The site on this DUF371 domain-containing protein from Methanomicrobiales poses a mixed chemical problem. A binder has to cover a greasy stretch of leucines and isoleucines while also finding partners for nearby arginines, carboxylates and small polar side chains, all costly to pull out of water. The binder here is a nanobody (VHH), numbered sequentially along its chain rather than by an antibody scheme. All structures and outcomes are computed predictions, with no experiment behind them.

Target: MPRAVEQFSAFGHPEVTATHRTTFEITAEQHLSSSGNCIIAVRSEKGAVDLSDQFRELIRSPGCRLITELRCRDVEVTVTSSGSPNLLLDHQTDMVWRRSSFTCGRTIGLYSDYTAGMLPRELITLLKLGERLDITLIAELDPYPNENPEPCILPGLNLLIKE

Starting nanobody: QVQLQESGGGLVQPGGSLRLSCAASGFTISSFSNYWVRQAPEKGLEWVSTIRNGKGYTYYKDSVKGRFTVSRDNAKNTLYLQMNSLKPEDAAQYYCAAIGEINGDEVIYRGQGTQVTVSS

Co-folded model of the target and the binder:
């Protein structure tokens, strides 16, 4: 089964809150703004533009799954997302994982099963101390791809729609 | 201020047609990914169709492919759902939704819905 792997590091930051309900983000920039509640790590070695040609080709293939392994000290979280032919992957500093199907240059995964707010607080506590975050991205073809992944947006719609 | 307002619902016989509209104000609808979802009584929310931001690729639930067409009119800032060959199982409250990004934050908007009833 075709597969591509990216490994890189980033760092937590005292201003990390990780409360965003529909995304999380890793950025190469050095600081957070007060409105950056999706950012979990800064000083990333890679932005979306820095993914290898092999990884880019695979993650844009129909039916590609994106597995993201986040490790900080002894805490590990695995995030499952989908790739897409629509991914631009051209942002210089940022990578964003989305629960939705919205795409822009910094989007690297759609239909993600974790958002910033869903990540274990044990992980976020370590990241608030400035600890190193090790990231492994795995792009692999799903042998039984979901041809119509758009229903994955429904939980986000219920959580964020307010009266 | 942001608003999505659906209209165009009503009562139709099986095999009939309706066109739903979703007028957006306070943001540019084509800059967002746009969705039609529906909810029948005592059922969960069900995805129907998507038209994505940018190139406007469209996606449909299998049971509506070939019968429903999603589109946008950028000059009117309005999303549409053309529903043909309506079946009793299409009866539901239909909502439009938009997902996009403002100042680096993902936002989701949903209208209050419009009712589609299919009966003889």
């Amino acid at each position: 089964m075709p597969r591509a792997v990216e490994q890189f590091s980033a760092f937590g930051h005292p201003e990390v809150t990780a409360t965003h309900r529909t995304t999380f983000e890793i950025t190469a920039e050095q600081h957070l703004s007060s409105s950056g509640n999706c950012i979990i790590a800064v000083r990333s070695e890679k932005g979306a533009v820095d993914l290898s040609d092999q990884f880019r080709e695979l993650i844009r293939s129909p039916g590609c799954r994106l597995i993201t392994e986040l490790r900080c000290r002894d805490v590990e979280v695995t995030v499952t997302s989908s790739g897409s032919p629509n991914l631009l992957l051209d942002h210089q500093t940022d990578m964003v994982w989305r629960r939705s199907s919205f795409t822009c240059g910094r989007t690297i995964g759609l239909y993600s099963d974790y958002t910033a707010g869903m990540l274990p607080r044990e992980l976020i506590t370590l990241l608030k101390l400035g600890e190193r975050l090790d990231i492994t991205l795995i792009a692999e073809l799903d042998p039984y791809p979901n041809e119509n992944p758009e229903p994955c947006i429904l939980p986000g719609l219920n959580l964020l729609i307010k009266e | 201020q942001v608003q999505l307002q659906e209209s165009g619902g009503g009562l139709v016989q099986p095999g009939g047609s309706l066109r739903l509209s979703c007028a957006a104000s306070g943001f540019t609808i084509s800059s967002f990914s746009n969705y039609w979802v529906r909810q029948a009584p005592e059922k969960g929310l069900e995805w129907v169709s998507t038209i994505r931001n940018g190139k406007g690729y469209t996606y449909y639930k299998d049971s509506v492919k070939g019968r429903f067409t999603v589109s946008r009119d950028n000059a009117k800032n309005t999303l549409y759902l053309q529903m043909n060959s309506l079946k009793p199982e299409d009866a539901a409250q239909y909502y439009c939704a938009a997902i996009g990004e403002i100042n680096g934050d993902e936002v989701i908007y949903r209208g209050q819905g419009t009712q589609v009833t299919v009966s003889s």

At the start, the binder's framework residues Leu45 and Trp47, with Tyr35 of CDR1, cover target Pro151, Ile153 and Leu154. Binder CDR2 surrounds target Glu150 and reaches target Phe102, while Glu101 and Glu106 of CDR3 face the target's arginines. Each variant is made from the best design so far, the parent, and compared with it. Swaps always refer to the binder.

Predicted affinity following Y35I turns out lower. In the parent, binder Tyr35 hydrogen-bonds to target Ser101 and rests against target Ile153; the variant cannot be placed reliably. Isoleucine stays hydrophobic but lacks the ring's reach and the hydroxyl, and either loss may matter.

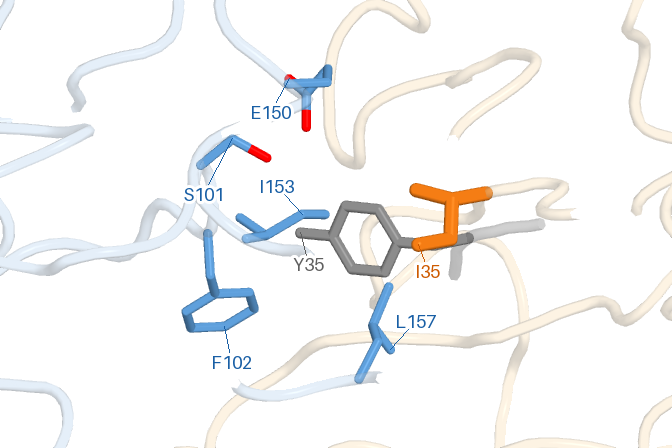
The Y35I swap, with the old side chain in gray, the new one in orange, and target residues including Ser101, Glu150 and Ile153 in blue. Here and below, any dashes link polar atoms that lie close in one sampled model; some don't hold up in repeat predictions, and the text doesn't count them.

For the S33M+Y59T variant, the computed verdict is detrimental. Binder Ser33 in CDR1 only grazes target Ser101 and Phe102, while binder Tyr59 in CDR2 lies against target Glu150. No dependable arrangement emerges after the swaps. Methionine may crowd the target loop, or threonine may suit CDR2 poorly, but this variant cannot separate the effects.

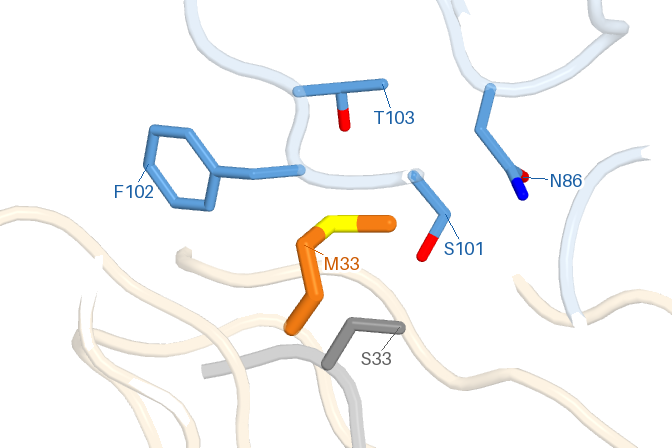
The S33M swap beside target Asn86, Ser101, Phe102 and Thr103.

In the G100E variant, modelled recognition of the target is poorer. Binder Gly100 in CDR3 makes only glancing contact with target Phe102, and with glutamate there the complex becomes uncertain. The loop may need glycine's backbone freedom, or there may be no room for a side chain.

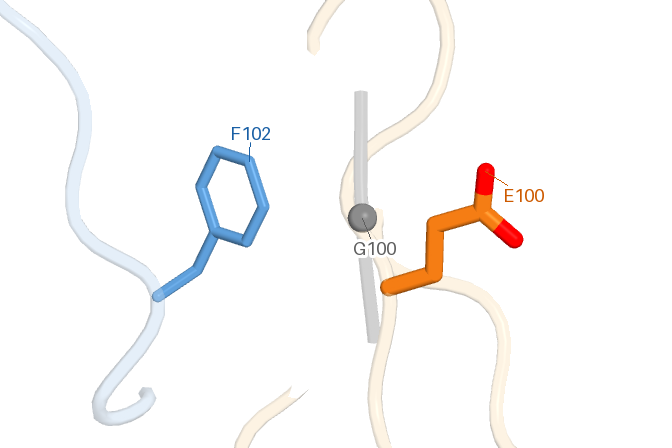
The G100E swap next to target Phe102.

The sequence containing Y59N is predicted to bind about as tightly as the parent, and is not kept. Where the binder's tyrosine leans on target Glu150, asparagine just brushes that residue and target Asn148. The backbone hydrogen bond from binder Tyr60 to target Asn148 also goes. Neither that bond nor the ring seems essential.

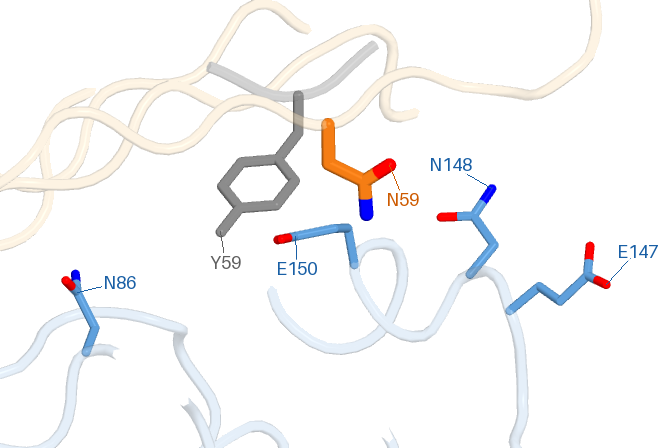
The Y59N swap with target Asn86, Glu147, Asn148 and Glu150.

The predicted binding call for E106L is a loss. Binder Glu106 in CDR3 forms a salt bridge with target Arg98, hydrogen-bonds to target Thr22 and Ser100, and touches target Thr23. The variant has no trustworthy placement, plausibly because leucine offers this polar patch neither charge nor hydrogen-bond acceptors.

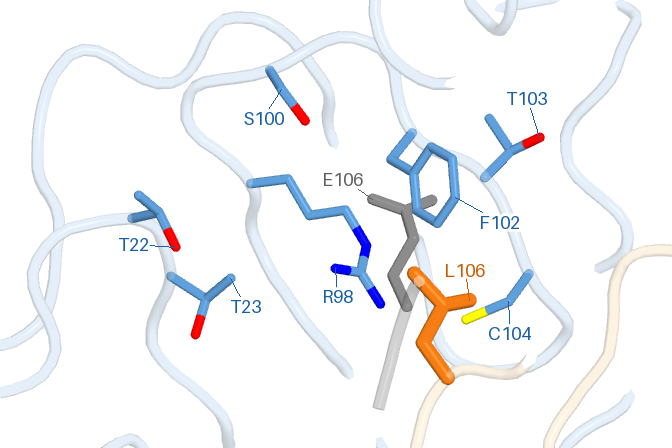
The E106L swap among target Thr22, Thr23, Arg98 and Ser100.

Computed affinity following G104D turns out higher. This CDR3 position keeps its backbone hydrogen bond to target Arg106, and the aspartate now also lies against that arginine. The added contact may outweigh two apparent costs: the carboxylate sits near the like-charged target Asp94, and binder Ile108 leaves target Leu157. The G104D variant becomes the parent.

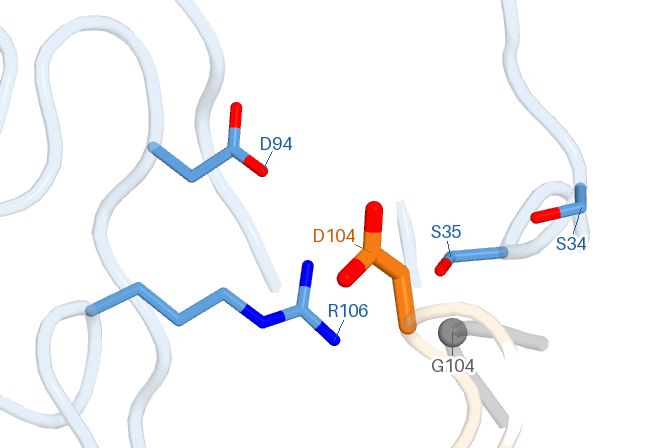
The G104D swap with target Ser34, Ser35, Asp94 and Arg106.

For the R52E variant, the modelled verdict is roughly neutral. Binder Arg52 in CDR2 pairs with target Glu150, hydrogen-bonds to target Ser84 and Tyr111, and contacts target Ser101. Glutamate retains only Tyr111 and Ser101 as partners. Binder Thr50 loses its hydrogen bond to target Glu150 and some framework packing goes, but binder Lys61 takes over the salt bridge and binder Lys55 reaches target Asn86. These rearrangements may offset each other. The parent keeps its arginine.

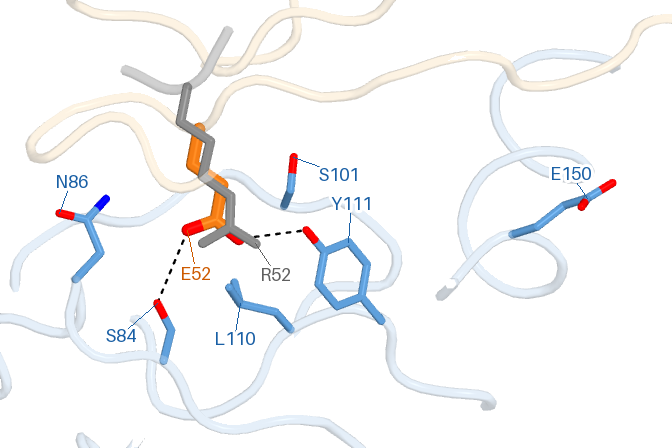
The R52E swap amid target Ser84, Ser101, Tyr111 and Glu150.

In the G100P+D104G variant, predicted recognition is much poorer, and no reliable complex forms in the model. Returning binder Asp104 to glycine removes the side chain that rests on target Arg106, while proline constrains the binder's backbone beside target Phe102. The reversal undoes an earlier gain and proline probably adds strain, though their shares are unresolved.

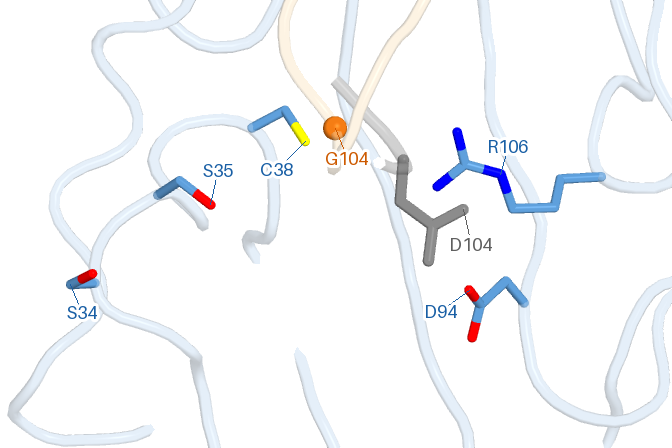
The D104G swap near target Ser35, Cys38, Asp94 and Arg106.

The sequence containing R52L is expected to bind more loosely. Leucine still touches target Ser101 but gives up the arginine's polar links to target Ser84, Tyr111 and Glu150. New framework contacts with target Leu157, Leu160 and Ile161 do not make up the difference. Since glutamate is tolerated in this same parent, hydrogen bonding may matter more here than positive charge.

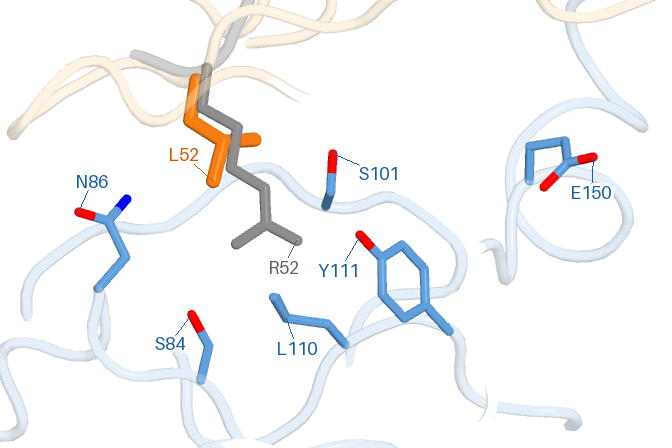
The R52L swap with target Ser84, Ser101, Tyr111 and Glu150.

The computed call for R52E+D104Y is essentially no change, so the parent stands. Binder Glu52 again holds target Ser101 and Tyr111, while binder Thr50 and Tyr59 let go of target Glu150. Binder Tyr104 lies against target Arg106, losing the backbone hydrogen bond but also the like-charge pairing with target Asp94. With R52E about neutral alone, this suggests that position 104 can work without a negative charge.

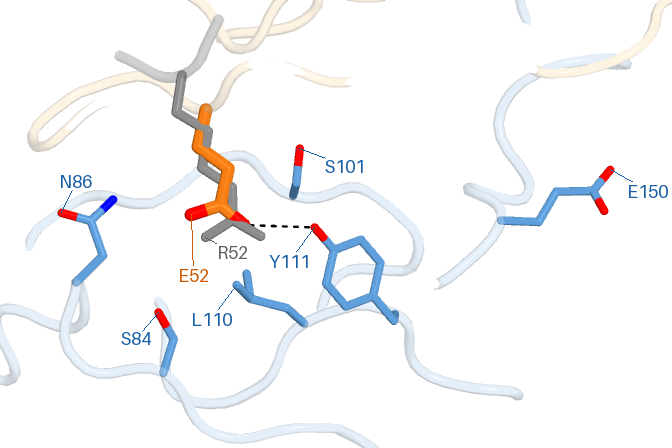
The R52E swap of R52E+D104Y, beside target Ser101, Tyr111 and Glu150.

Predicted affinity following S33D turns out far lower. In this parent binder Ser33 sits against target Phe102, and the aspartate variant finds no convincing fit. Burying a carboxylate beside an aromatic ring is a likely penalty. Together with the earlier methionine variant, this hints that the position prefers something small and neutral.

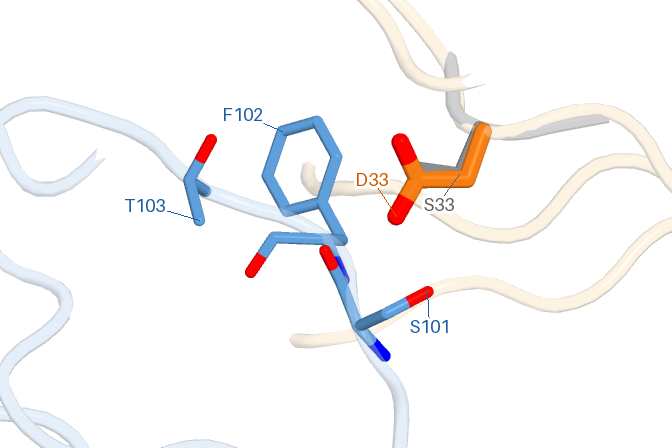
The S33D variant laid onto the parent's pose, with target Ser101, Phe102 and Thr103.

For the G54I+K55G variant, the predicted verdict is beneficial. Neither CDR2 residue has a steady target contact in the parent. Now binder Ile54 nestles against target Asn86, Leu88 and Thr103, and binder Gly55 skims target Asn86. Elsewhere, binder Ile108 gains target Gly156 and binder Arg110 loses target Ile161. The isoleucine's packing is an appealing explanation, but glycine could also help the loop turn, so the credit stays with the pair. Both swaps enter the parent.

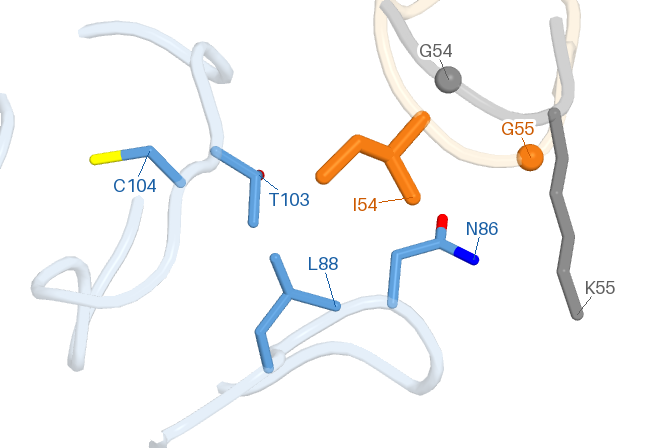
The G54I+K55G swaps with target Asn86, Leu88, Thr103 and Cys104.

In the G100A variant, computed recognition is far poorer. Binder Gly100 still scarcely meets target Phe102, yet adding just a methyl group leaves the binding mode unresolved. The contacts alone do not explain so large a drop. Tight space or a glycine-specific backbone shape would fit the alanine, glutamate and proline variants alike.

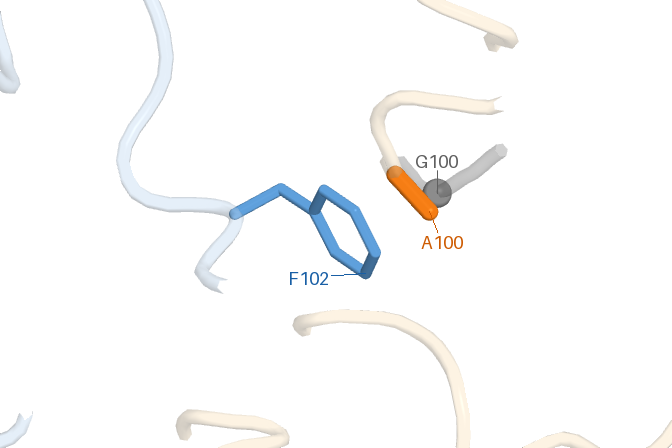
The G100A variant laid onto the parent's pose, next to target Phe102.

The sequence containing E106Q is predicted to bind far more loosely. Glutamine nearly matches glutamate in shape and could in principle still hydrogen-bond to target Thr22 and Ser100, but it cannot form the salt bridge with target Arg98. The variant's own contacts are too uncertain to read. Taken with the leucine result, this points to a need for the negative charge.

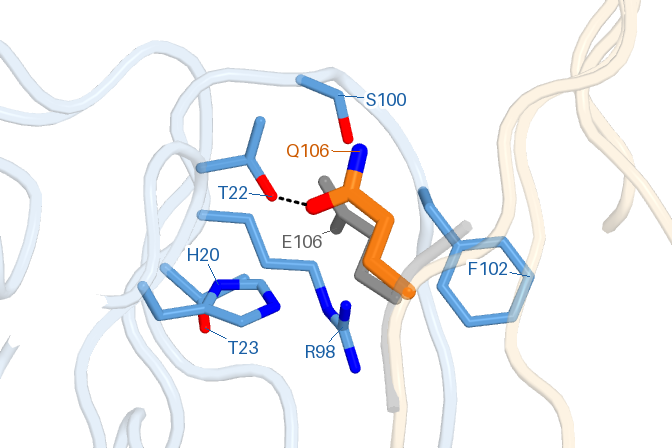
The E106Q swap among target His20, Thr22, Arg98 and Ser100.

The modelled call for R52E, made on the current parent, is a loss. Here binder Arg52 hydrogen-bonds to target Ser84 and Tyr111, and glutamate trades Ser84 for target Asn86. Binder Thr50 and Tyr59 release target Glu150, while gains include a salt bridge from binder Asp104 to target Arg106. The same Glu150 contacts vanish without penalty in R52E+D104Y, so they are not a full explanation. The altered neighbours at binder positions 54 and 55 may make CDR2 less accommodating.

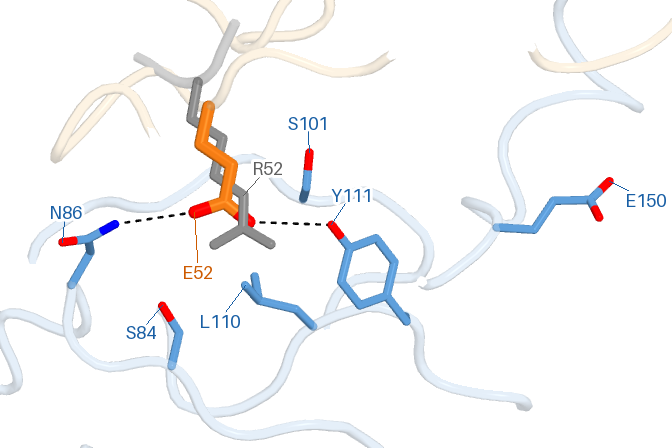
The R52E swap with target Ser84, Asn86, Tyr111 and Glu150.

Expected affinity following D105Y turns out higher. Binder Asp105 in CDR3 hydrogen-bonds to target His20, whereas tyrosine spreads across target His20, Ser35 and Asn37 and hydrogen-bonds to that asparagine. A broad ring with a polar tip plausibly suits these loops, covering surface while still offering a polar partner. Binder Arg52 also shifts, leaving target Tyr111 and bonding to target Asn86, Thr103 and the Ser101 backbone. The swap is carried forward.

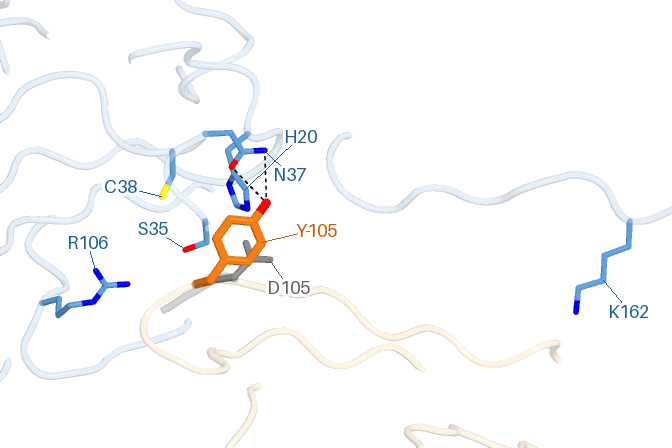
The D105Y swap beside target His20, Ser35, Asn37 and Cys38.

For the E101S variant, the computed verdict is strongly detrimental. Binder Glu101 in CDR3 forms salt bridges with target Arg98 and Arg106 and lies along target Phe102. With serine, the nanobody has no well-defined position on the target. A short, neutral side chain presumably can neither reach the arginines nor balance their charge.

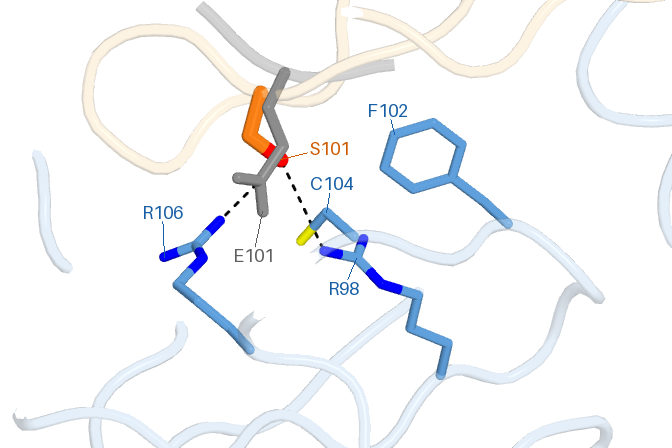
The E101S swap with target Arg98, Phe102, Cys104 and Arg106.

In the F32M+D104T variant, predicted recognition is much poorer. Binder position 32 in CDR1 only brushes target Phe102, before and after. Binder Thr104 keeps the backbone hydrogen bond and packing with target Arg106 and avoids repelling target Asp94, but lacks the salt bridge that aspartate makes to that arginine in this parent. That loss may contribute, although tyrosine was tolerated there earlier, and methionine may disturb the shape of CDR1. Neither swap can be blamed alone.

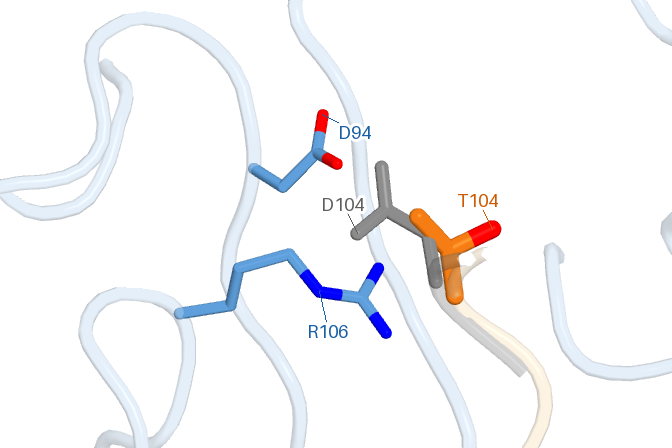
The D104T swap with target Asp94 and Arg106.

The best design overall carries G54I+K55G+G104D+D105Y. It is predicted to bind far better than the starting nanobody, and its interface is modelled with confidence.

Final nanobody: QVQLQESGGGLVQPGGSLRLSCAASGFTISSFSNYWVRQAPEKGLEWVSTIRNIGGYTYYKDSVKGRFTVSRDNAKNTLYLQMNSLKPEDAAQYYCAAIGEINDYEVIYRGQGTQVTVSS

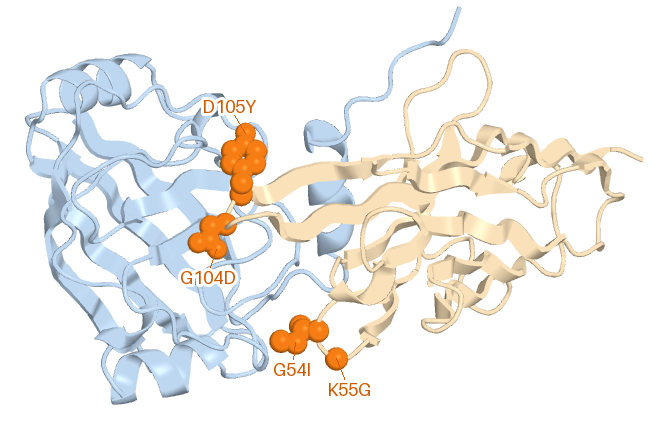
The whole final complex, with the target in pale blue, the binder in pale orange, and the side chains that differ from the start as orange spheres.

The predictions favor a binder that brings an acidic CDR3 to the target's arginines: binder Glu101 pairing with target Arg98 and Arg106, and binder Glu106 with target Arg98 and Thr22. At binder position 104, aspartate against target Arg106 improves on glycine, though its charge may be dispensable. Around this core they favor added coverage, from a tyrosine at binder position 105 over target His20, Ser35 and Asn37, and from the binder's Ile54 and Gly55 pair beside target Asn86, Leu88 and Thr103.

On the hydrophobic side, binder Tyr35 is preferred to isoleucine against target Ile153. Binder Leu45, Trp47 and Ala97 cover target Leu154 and Leu157, although no swap tests them. Binder position 52 appears to want a hydrogen-bonding side chain, with arginine the safest across parents, while position 59 accepts asparagine. The predictions argue against neutralizing either of those CDR3 glutamates, replacing binder Gly100, putting leucine at position 52, or adding negative charge, and possibly bulk, at binder Ser33 next to target Phe102.